# A minibinder at an acidic loop of pullulanase

A lone cysteine sat in an acidic loop at this site on a Bacillales pullulanase, beside strands bearing both charged and hydrophobic side chains. The binder was a helical miniprotein of 78 residues.

Target sequence: MMKYGAEHEEHRFSLCFLEEESRGQWQDVYLGIQLEDGQKLPEGLIDPSILVICNIEGEIVQIVLHDEGCDSEFQFTYAEKEQIEKYVNQHVSAKKNDE

Starting binder: SEEKRRKKALVKELVAEAIRAAKRGDFEAFNRIISRVLELVPPNMRFFVYRQAKKDAREEGLDEIAAYFQQRLVEHYQ

Computed backbone of the complex, before any changes:
Amino acid sequence: MMKYGAEHEEHRFSLCFLEEESRGQWQDVYLGIQLEDGQKLPEGLIDPSILVICNIEGEIVQIVLHDEGCDSEFQFTYAEKEQIEKYVNQHVSAKKNDE
Amino acid sequence: SEEKRRKKALVKELVAEAIRAAKRGDFEAFNRIISRVLELVPPNMRFFVYRQAKKDAREEGLDEIAAYFQQRLVEHYQ
């Protein structure tokens, strides 16, 4: 997790599901994030959480790093985004397949 | 940050007050309070305001008000 244009900084974390809600043509998935022991949040990032924006087919179109429930100037690395996408695809479906 | 936490708490309080005003039909007070909240917060907090207002409106069964804030949220990310 790093500011746009800052030094590359990658973190190890676990994810949890918070809630899911529709926003017009989008399906928003909210995730909690917990850093693994021995890591520090980047300076200026206080309470990170994740908004995953999905289309109506359940495809992920954007991953937003929120701070204290607000827009932040931070972003995930490619590897961090892959972890988040994998979590959503395995544990959360915007369409709730076959159920 | 303590200031951001205080401002978020104030937002929650004022939004709840606005929704109570709308619940009793006082839409002038509702509009005045929401306008004040949006003037008090930086642009990066507006998503939080709209989301809080939508949740409170849904909890009170104010579907048209919840739809209004839903539309503001739809417009936020493009």
């Amino acid at each position: 997790m790093m500011k746009y244009g800052a030094e590359h900084e990658e973190h190890r974390f676990s994810l949890c599901f918070l809630e899911e809600e529709s926003r017009g043509q989008w399906q928003d998935v909210y995730l909690g994030i917990q850093l693994e022991d021995g890591q520090k949040l980047p300076e200026g990032l206080i309470d990170p959480s994740i908004l995953v924006i999905c289309n109506i087919e359940g495809e992920i179109v954007q991953i937003v790093l929120h701070d204290e429930g607000c827009d932040s100037e931070f972003q995930f690395t490619y590897a961090e985004k892959e972890q988040i996408e994998k979590y959503v695809n395995q544990h959360v479906s915007a369409k709730k397949n076959d159920e | 940050s303590e200031e951001k936490r205080r401002k978020k708490a104030l937002v929650k309080e004022l939004v709840a007050e606005a929704i109570r005003a709308a619940k009793r039909g006082d839409f002038e007070a509702f509009n005045r309070i929401i306008s004040r909240v949006l003037e008090l917060v930086p642009p990066n907090m507006r998503f939080f305001v709209y989301r809080q207002a939508k949740k409170d409106a849904r909890e009170e069964g104010l579907d048209e008000i919840a739809a209004y804030f839903q539309q503001r949220l739809v417009e936020h990310y493009q």

All structures and outcomes here were computed, and none was checked by experiment. Each variant was made from, and compared with, the best design so far, called the template.

## Helices 3 and 4 against the strands

With Ser1→Val/Phe48→Tyr/Arg51→Ala, predicted affinity decreased. On binder helix 3, Arg51 had formed salt bridges with target Glu19 and Glu21 and had both packed against and hydrogen-bonded to target Tyr30, while Ser1 and Phe48 only grazed the target. The variant could not be placed reliably. Losing arginine's charge and reach was the likeliest cause, though it was not tested alone.

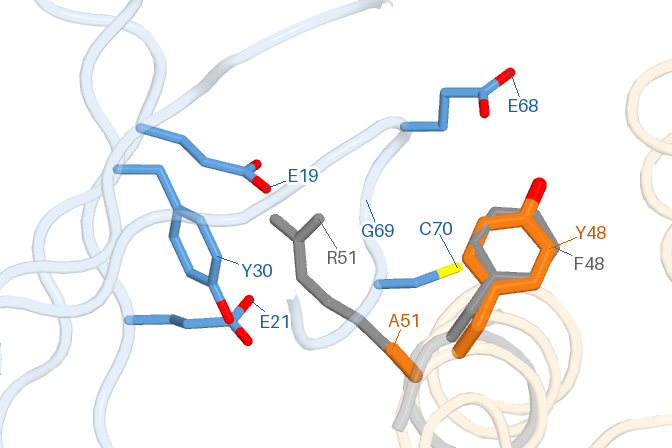
Arg51→Ala and Phe48→Tyr are overlaid on the template's pose near target Glu19, Glu21, Tyr30 and Cys70, with old side chains gray, new ones orange and target residues blue. Dashes in these pictures mark polar contacts in a single prediction; the text follows the consensus of the predictions, so the two can differ.

Lys8→Ile/Tyr77→Gln was predicted to impair binding. On helix 4, Tyr77 had rested against target Leu51, Ile53 and Val64 and hydrogen-bonded to His66 and Asp71, while Lys8 on helix 1 bonded to the target's Glu68 backbone. Glutamine lacked the ring, isoleucine lacked the amine, and no dependable pose emerged.

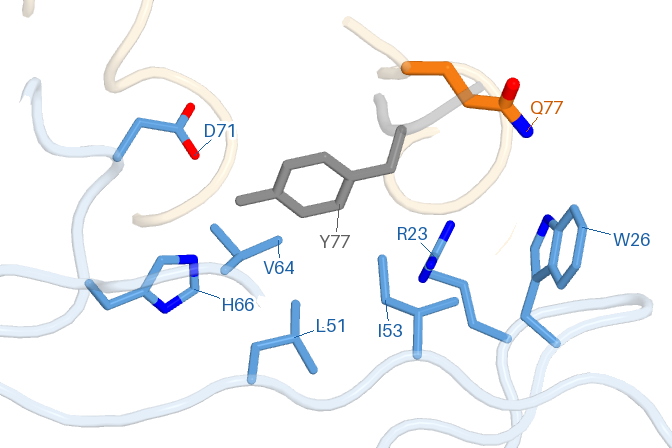
Tyr77→Gln is overlaid on the template's pose among target Leu51, Ile53, Val64, His66 and Asp71.

Leu40→Glu/Arg58→Gln/Gln70→Asp increased predicted affinity greatly. On helix 4, Asp70 kept glutamine's packing against target Arg23 and added a hydrogen bond to the Gly24 backbone; a negative charge plausibly suited the neighboring arginine. Position 40 on helix 2 made no lasting contact either way, and position 58 on helix 3 gave up a faint one with target Glu21. Binder Lys4 and Lys54 also lost salt bridges, so the contacts did not fully explain the gain. This variant became the template.

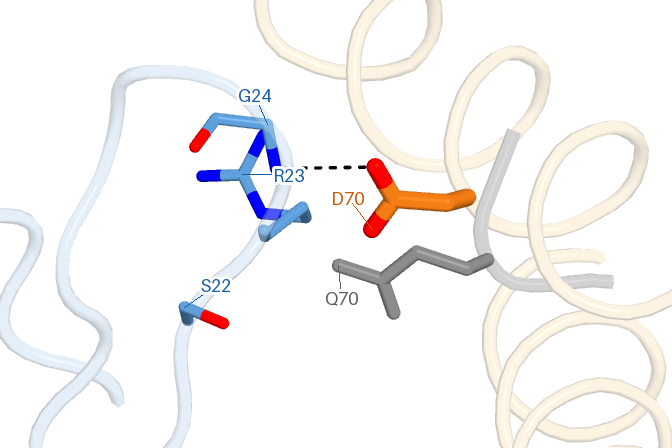
Gln70→Asp appears beside target Ser22, Arg23 and Gly24.

## The acidic loop and its neighbors

Lys8→Asn/Phe48→Lys/Lys54→Asp decreased predicted affinity sharply. Lys8 and helix 3's Lys54 had reached the target backbone at Glu68 and Ser22, respectively, and Phe48 had brushed target Gly69 and Cys70. The variant had no convincing pose, perhaps because shorter side chains missed those bonds and Asp54 brought negative charge toward target Glu21.

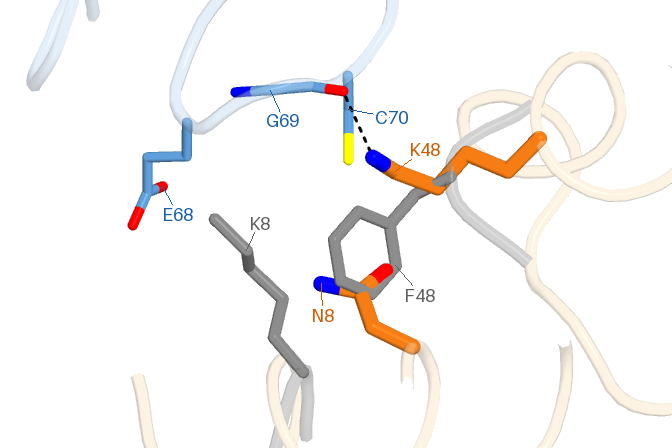
Phe48→Lys and Lys8→Asn are shown with target Glu68, Gly69 and Cys70.

Lys8→Gln/Asn44→Arg was predicted to impair binding severely. Asn44 on helix 3 had packed against target Asp71 and bonded to its backbone through both main chain and side chain. Arginine may have been too bulky there, or glutamine may have lost Lys8's bond to target Glu68. Without a reliable pose, both remained possible.

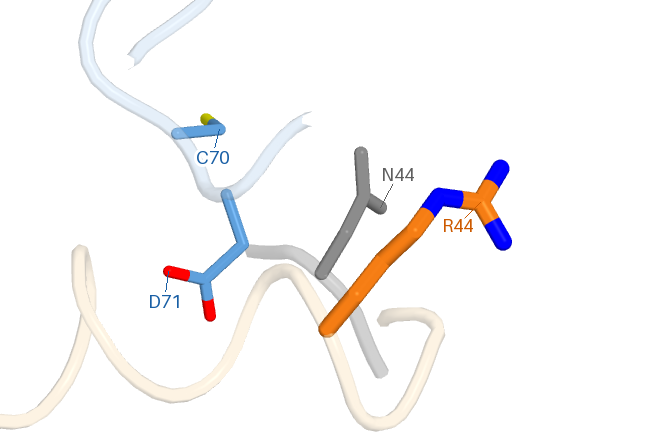
Asn44→Arg is overlaid on the template's pose beside target Cys70 and Asp71.

For Phe48→Ile/Arg51→Glu/Asp70→Asn, predicted affinity decreased steeply, and placement became uncertain. Glutamate at position 51 would have faced target Glu19 and Glu21, probably turning attraction into repulsion. The variant also gave up the ring near target Cys70 and the negative charge beside target Arg23.

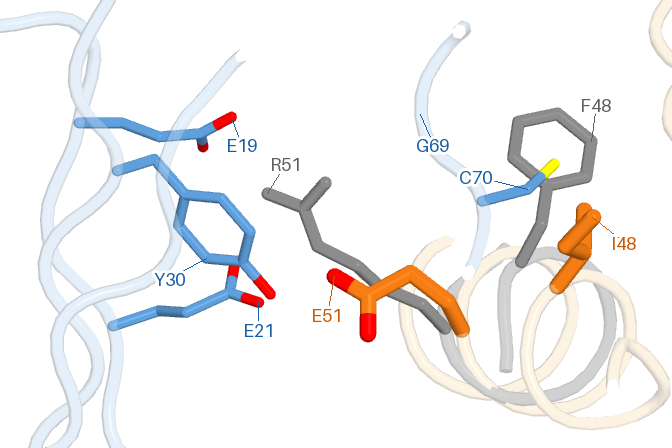
Arg51→Glu and Phe48→Ile are overlaid on the template's pose near target Glu19, Glu21, Tyr30 and Cys70.

Tyr77→Arg, made alone, was predicted to impair binding greatly. This single change left the binder without a trustworthy pose. Tyrosine had offered a ring to target Leu51, Ile53 and Val64 and hydrogen bonds to His66 and Asp71. A flexible, charged side chain apparently suited that partly hydrophobic patch poorly, even with an aspartate nearby.

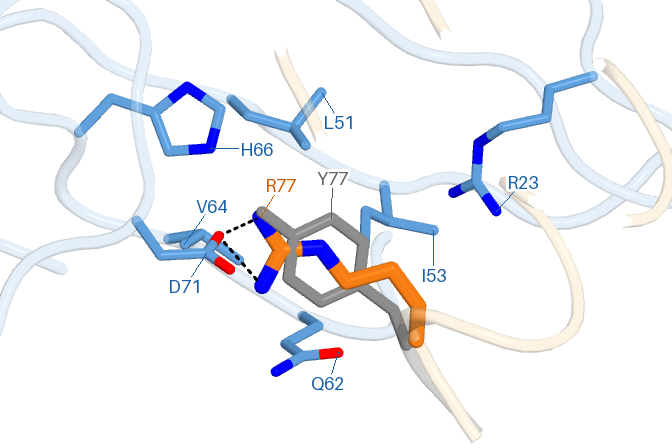
Tyr77→Arg is shown among target Leu51, Ile53, Val64, His66 and Asp71.

Asn44→Leu, also made alone, increased predicted affinity. Leucine gave up the side-chain hydrogen bond to target Asp71 but kept the backbone bond and the packing. Elsewhere, binder Lys4 regained its salt bridge with target Glu68, and binder Phe48 and Tyr77 packed against target Cys70 and Asp71, respectively. A snugger fit along the loop seemed to outweigh the lost bond, and Leu44 joined the template.

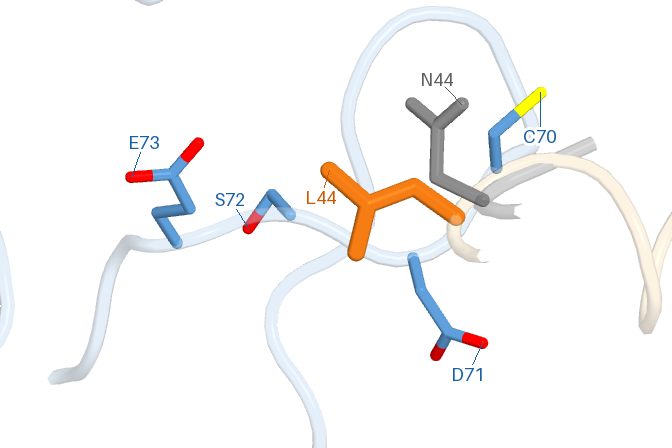
Asn44→Leu appears beside target Cys70, Asp71, Ser72 and Glu73.

With Met45→Phe/Tyr77→Phe came a large decrease in predicted affinity. The binder adopted a different pose, with Phe77 against target Ser14 to Cys16 and Gly32 to Gln34. On helix 3, Met45 had grazed target Cys70, whereas Phe45 lay against target Leu18 and Glu19. The missing tyrosine hydroxyl may have helped specify the original pose, although the added ring could also have driven the move.

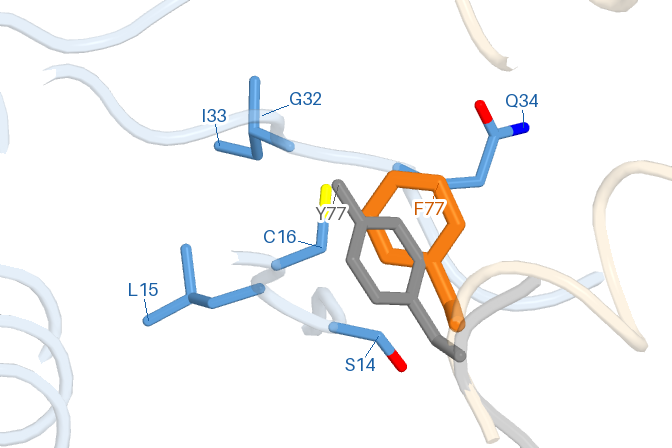
Tyr77→Phe is shown with the template laid onto the variant's pose, near target Leu15, Cys16 and Ile33.

Leu44→Phe/Val74→Ile was predicted to impair binding strongly. Phe44 kept leucine's contacts with target Asp71 and added Cys70, while Ile74 on helix 4 kept target Arg23 and added Trp26. These contacts did not explain the loss: touching more of the target was no guarantee of a better prediction.

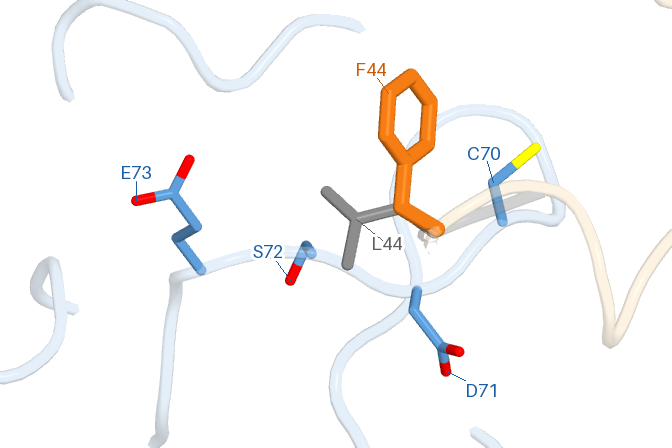
Leu44→Phe is drawn with target Cys70, Asp71, Ser72 and Glu73.

## Helix 1 and the center of the interface

Lys4→Arg/Ala66→Ile was predicted to improve binding. On helix 1, Lys4 had formed salt bridges with target Asp67 and Glu68. Arg4 kept the Glu68 bridge, bonded to the Asp67 backbone and packed against Cys70, plausibly helped by its broad guanidinium group. Position 66 on helix 4 made no lasting contact, though an indirect contribution remained possible. Binder Phe47 gained packing with target Tyr30, and binder Lys54 again bridged to target Glu21, while binder Asp70 and Val74 lost their respective contacts with target Gly24 and Arg23. Both changes were carried forward.

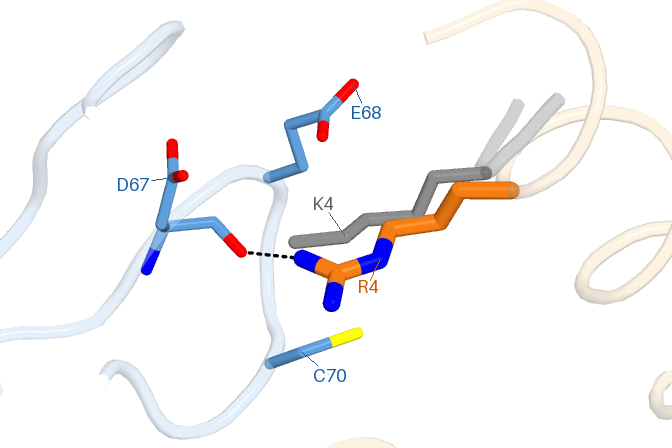
Lys4→Arg appears beside target Asp67, Glu68 and Cys70.

Arg4→Ala/Arg51→Ala/Asp70→His decreased predicted affinity greatly, leaving no credible pose. The alanines removed the side chains that had bridged to target Glu68 in the loop and Glu19 and Glu21 in the strands. That probably mattered, though histidine beside target Arg23 could have contributed.

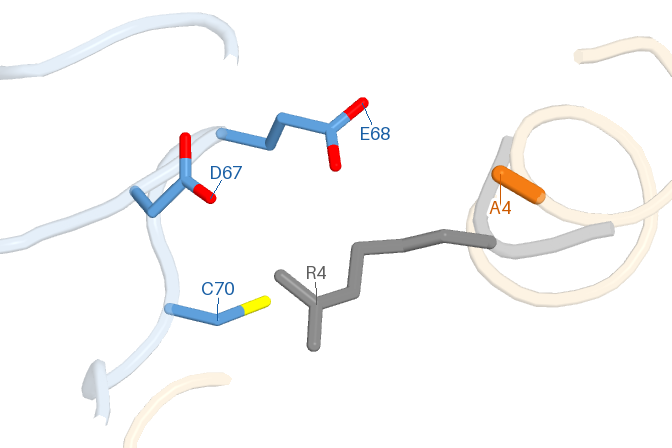
Arg4→Ala is overlaid on the template's pose near target Asp67, Glu68 and Cys70.

Leu44→Ala/Phe47→Ile/Arg51→Gln was predicted to impair binding severely. On helix 3, Phe47 had lain against target Tyr30, Leu51 and His66, between Leu44 on the loop side and Arg51 at the glutamates. Smaller side chains and a lost charge likely weakened that whole face, and the variant could not be positioned with confidence.

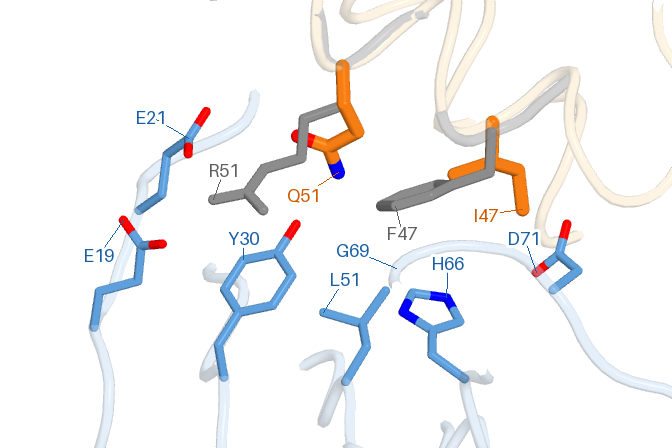
Phe47→Ile and Arg51→Gln are overlaid on the template's pose near target Glu19, Glu21, Tyr30, Leu51 and His66.

After Arg4→Tyr/His76→Tyr/Tyr77→Ser, predicted affinity decreased sharply. His76 on helix 4 had joined Tyr77 in bonding to target Asp71, and Arg4 had held the same loop. No reliable pose remained. Serine kept a hydroxyl but lacked tyrosine's reach and ring, one plausible cause alongside the other changes.

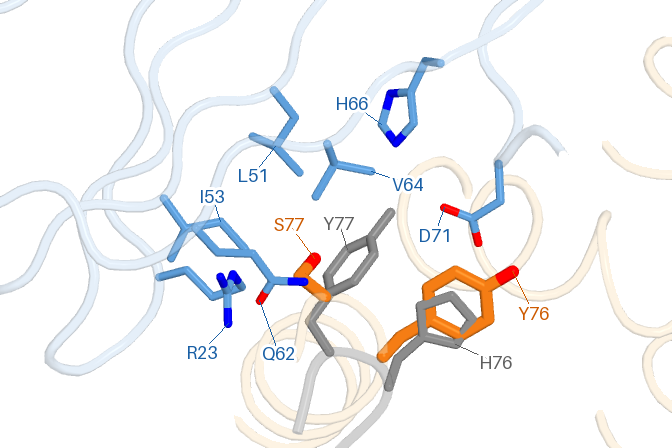
Tyr77→Ser and His76→Tyr are overlaid on the template's pose near target Leu51, Val64, His66 and Asp71.

## Helix 2 and the contact face

Ala29→Gly left predicted affinity essentially unchanged. Neither residue at this helix 2 position made lasting contact with the target, which probably explained the tolerance. The template kept alanine.

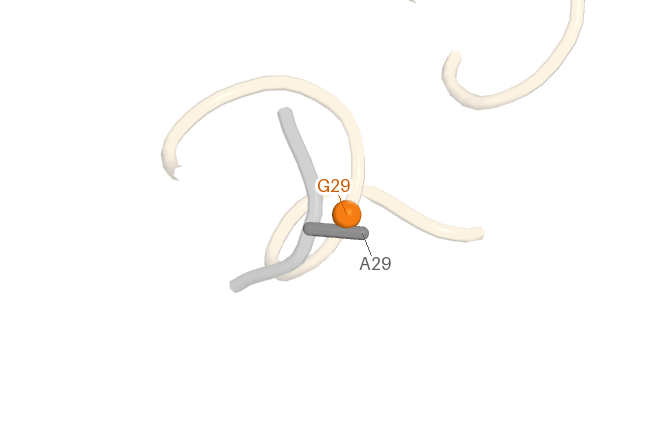
Ala29→Gly is shown with no target residue close enough to draw.

Arg4→Lys/Met45→Glu/Tyr77→Phe was predicted to impair binding greatly. The binder shifted: Lys4 paired with target Glu19 instead of the loop, and Glu45 lay near that same negative charge. Phe77 again settled around target Leu15 and Ile33. This repeated move suggested a role for the tyrosine hydroxyl, although phenylalanine was never tested alone.

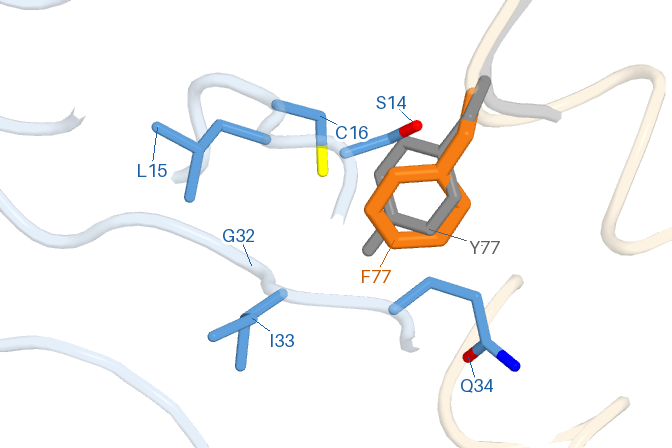
Tyr77→Phe is shown with the template laid onto the variant's pose, beside target Ser14, Leu15, Ile33 and Gln34.

## The whole interface

The best design combined Lys4→Arg/Leu40→Glu/Asn44→Leu/Arg58→Gln/Ala66→Ile/Gln70→Asp. Its interface was modelled with confidence, and its predicted affinity was far above that of the starting binder.

Final binder: SEERRRKKALVKELVAEAIRAAKRGDFEAFNRIISRVLEEVPPLMRFFVYRQAKKDAQEEGLDEIIAYFDQRLVEHYQ

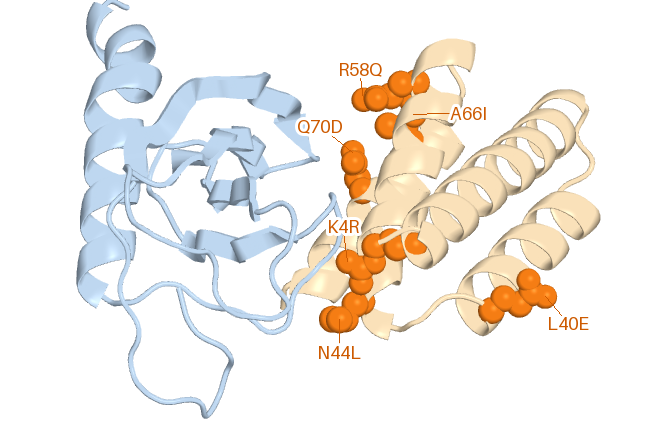
The final complex shows the target in pale blue and the binder in pale orange, with side chains that differ from the start as orange spheres.

The predictions favored tyrosine at binder position 77, pairing a ring for the hydrophobic patch with hydrogen bonds to target His66 and Asp71. They also favored long, positive side chains at binder positions 4 and 8 for the acidic loop, and at 51 and 54 for the strand glutamates, although that evidence came from combined changes. Leucine suited position 44, and the best design had aspartate at 70 beside target Arg23, phenylalanines at 47 and 48 for packing, and histidine at 76 bonded to target Asp71. The predictions disfavored variants that replaced binder Tyr77, neutralized or reversed Arg51, shortened Lys8, or put arginine or phenylalanine at position 44.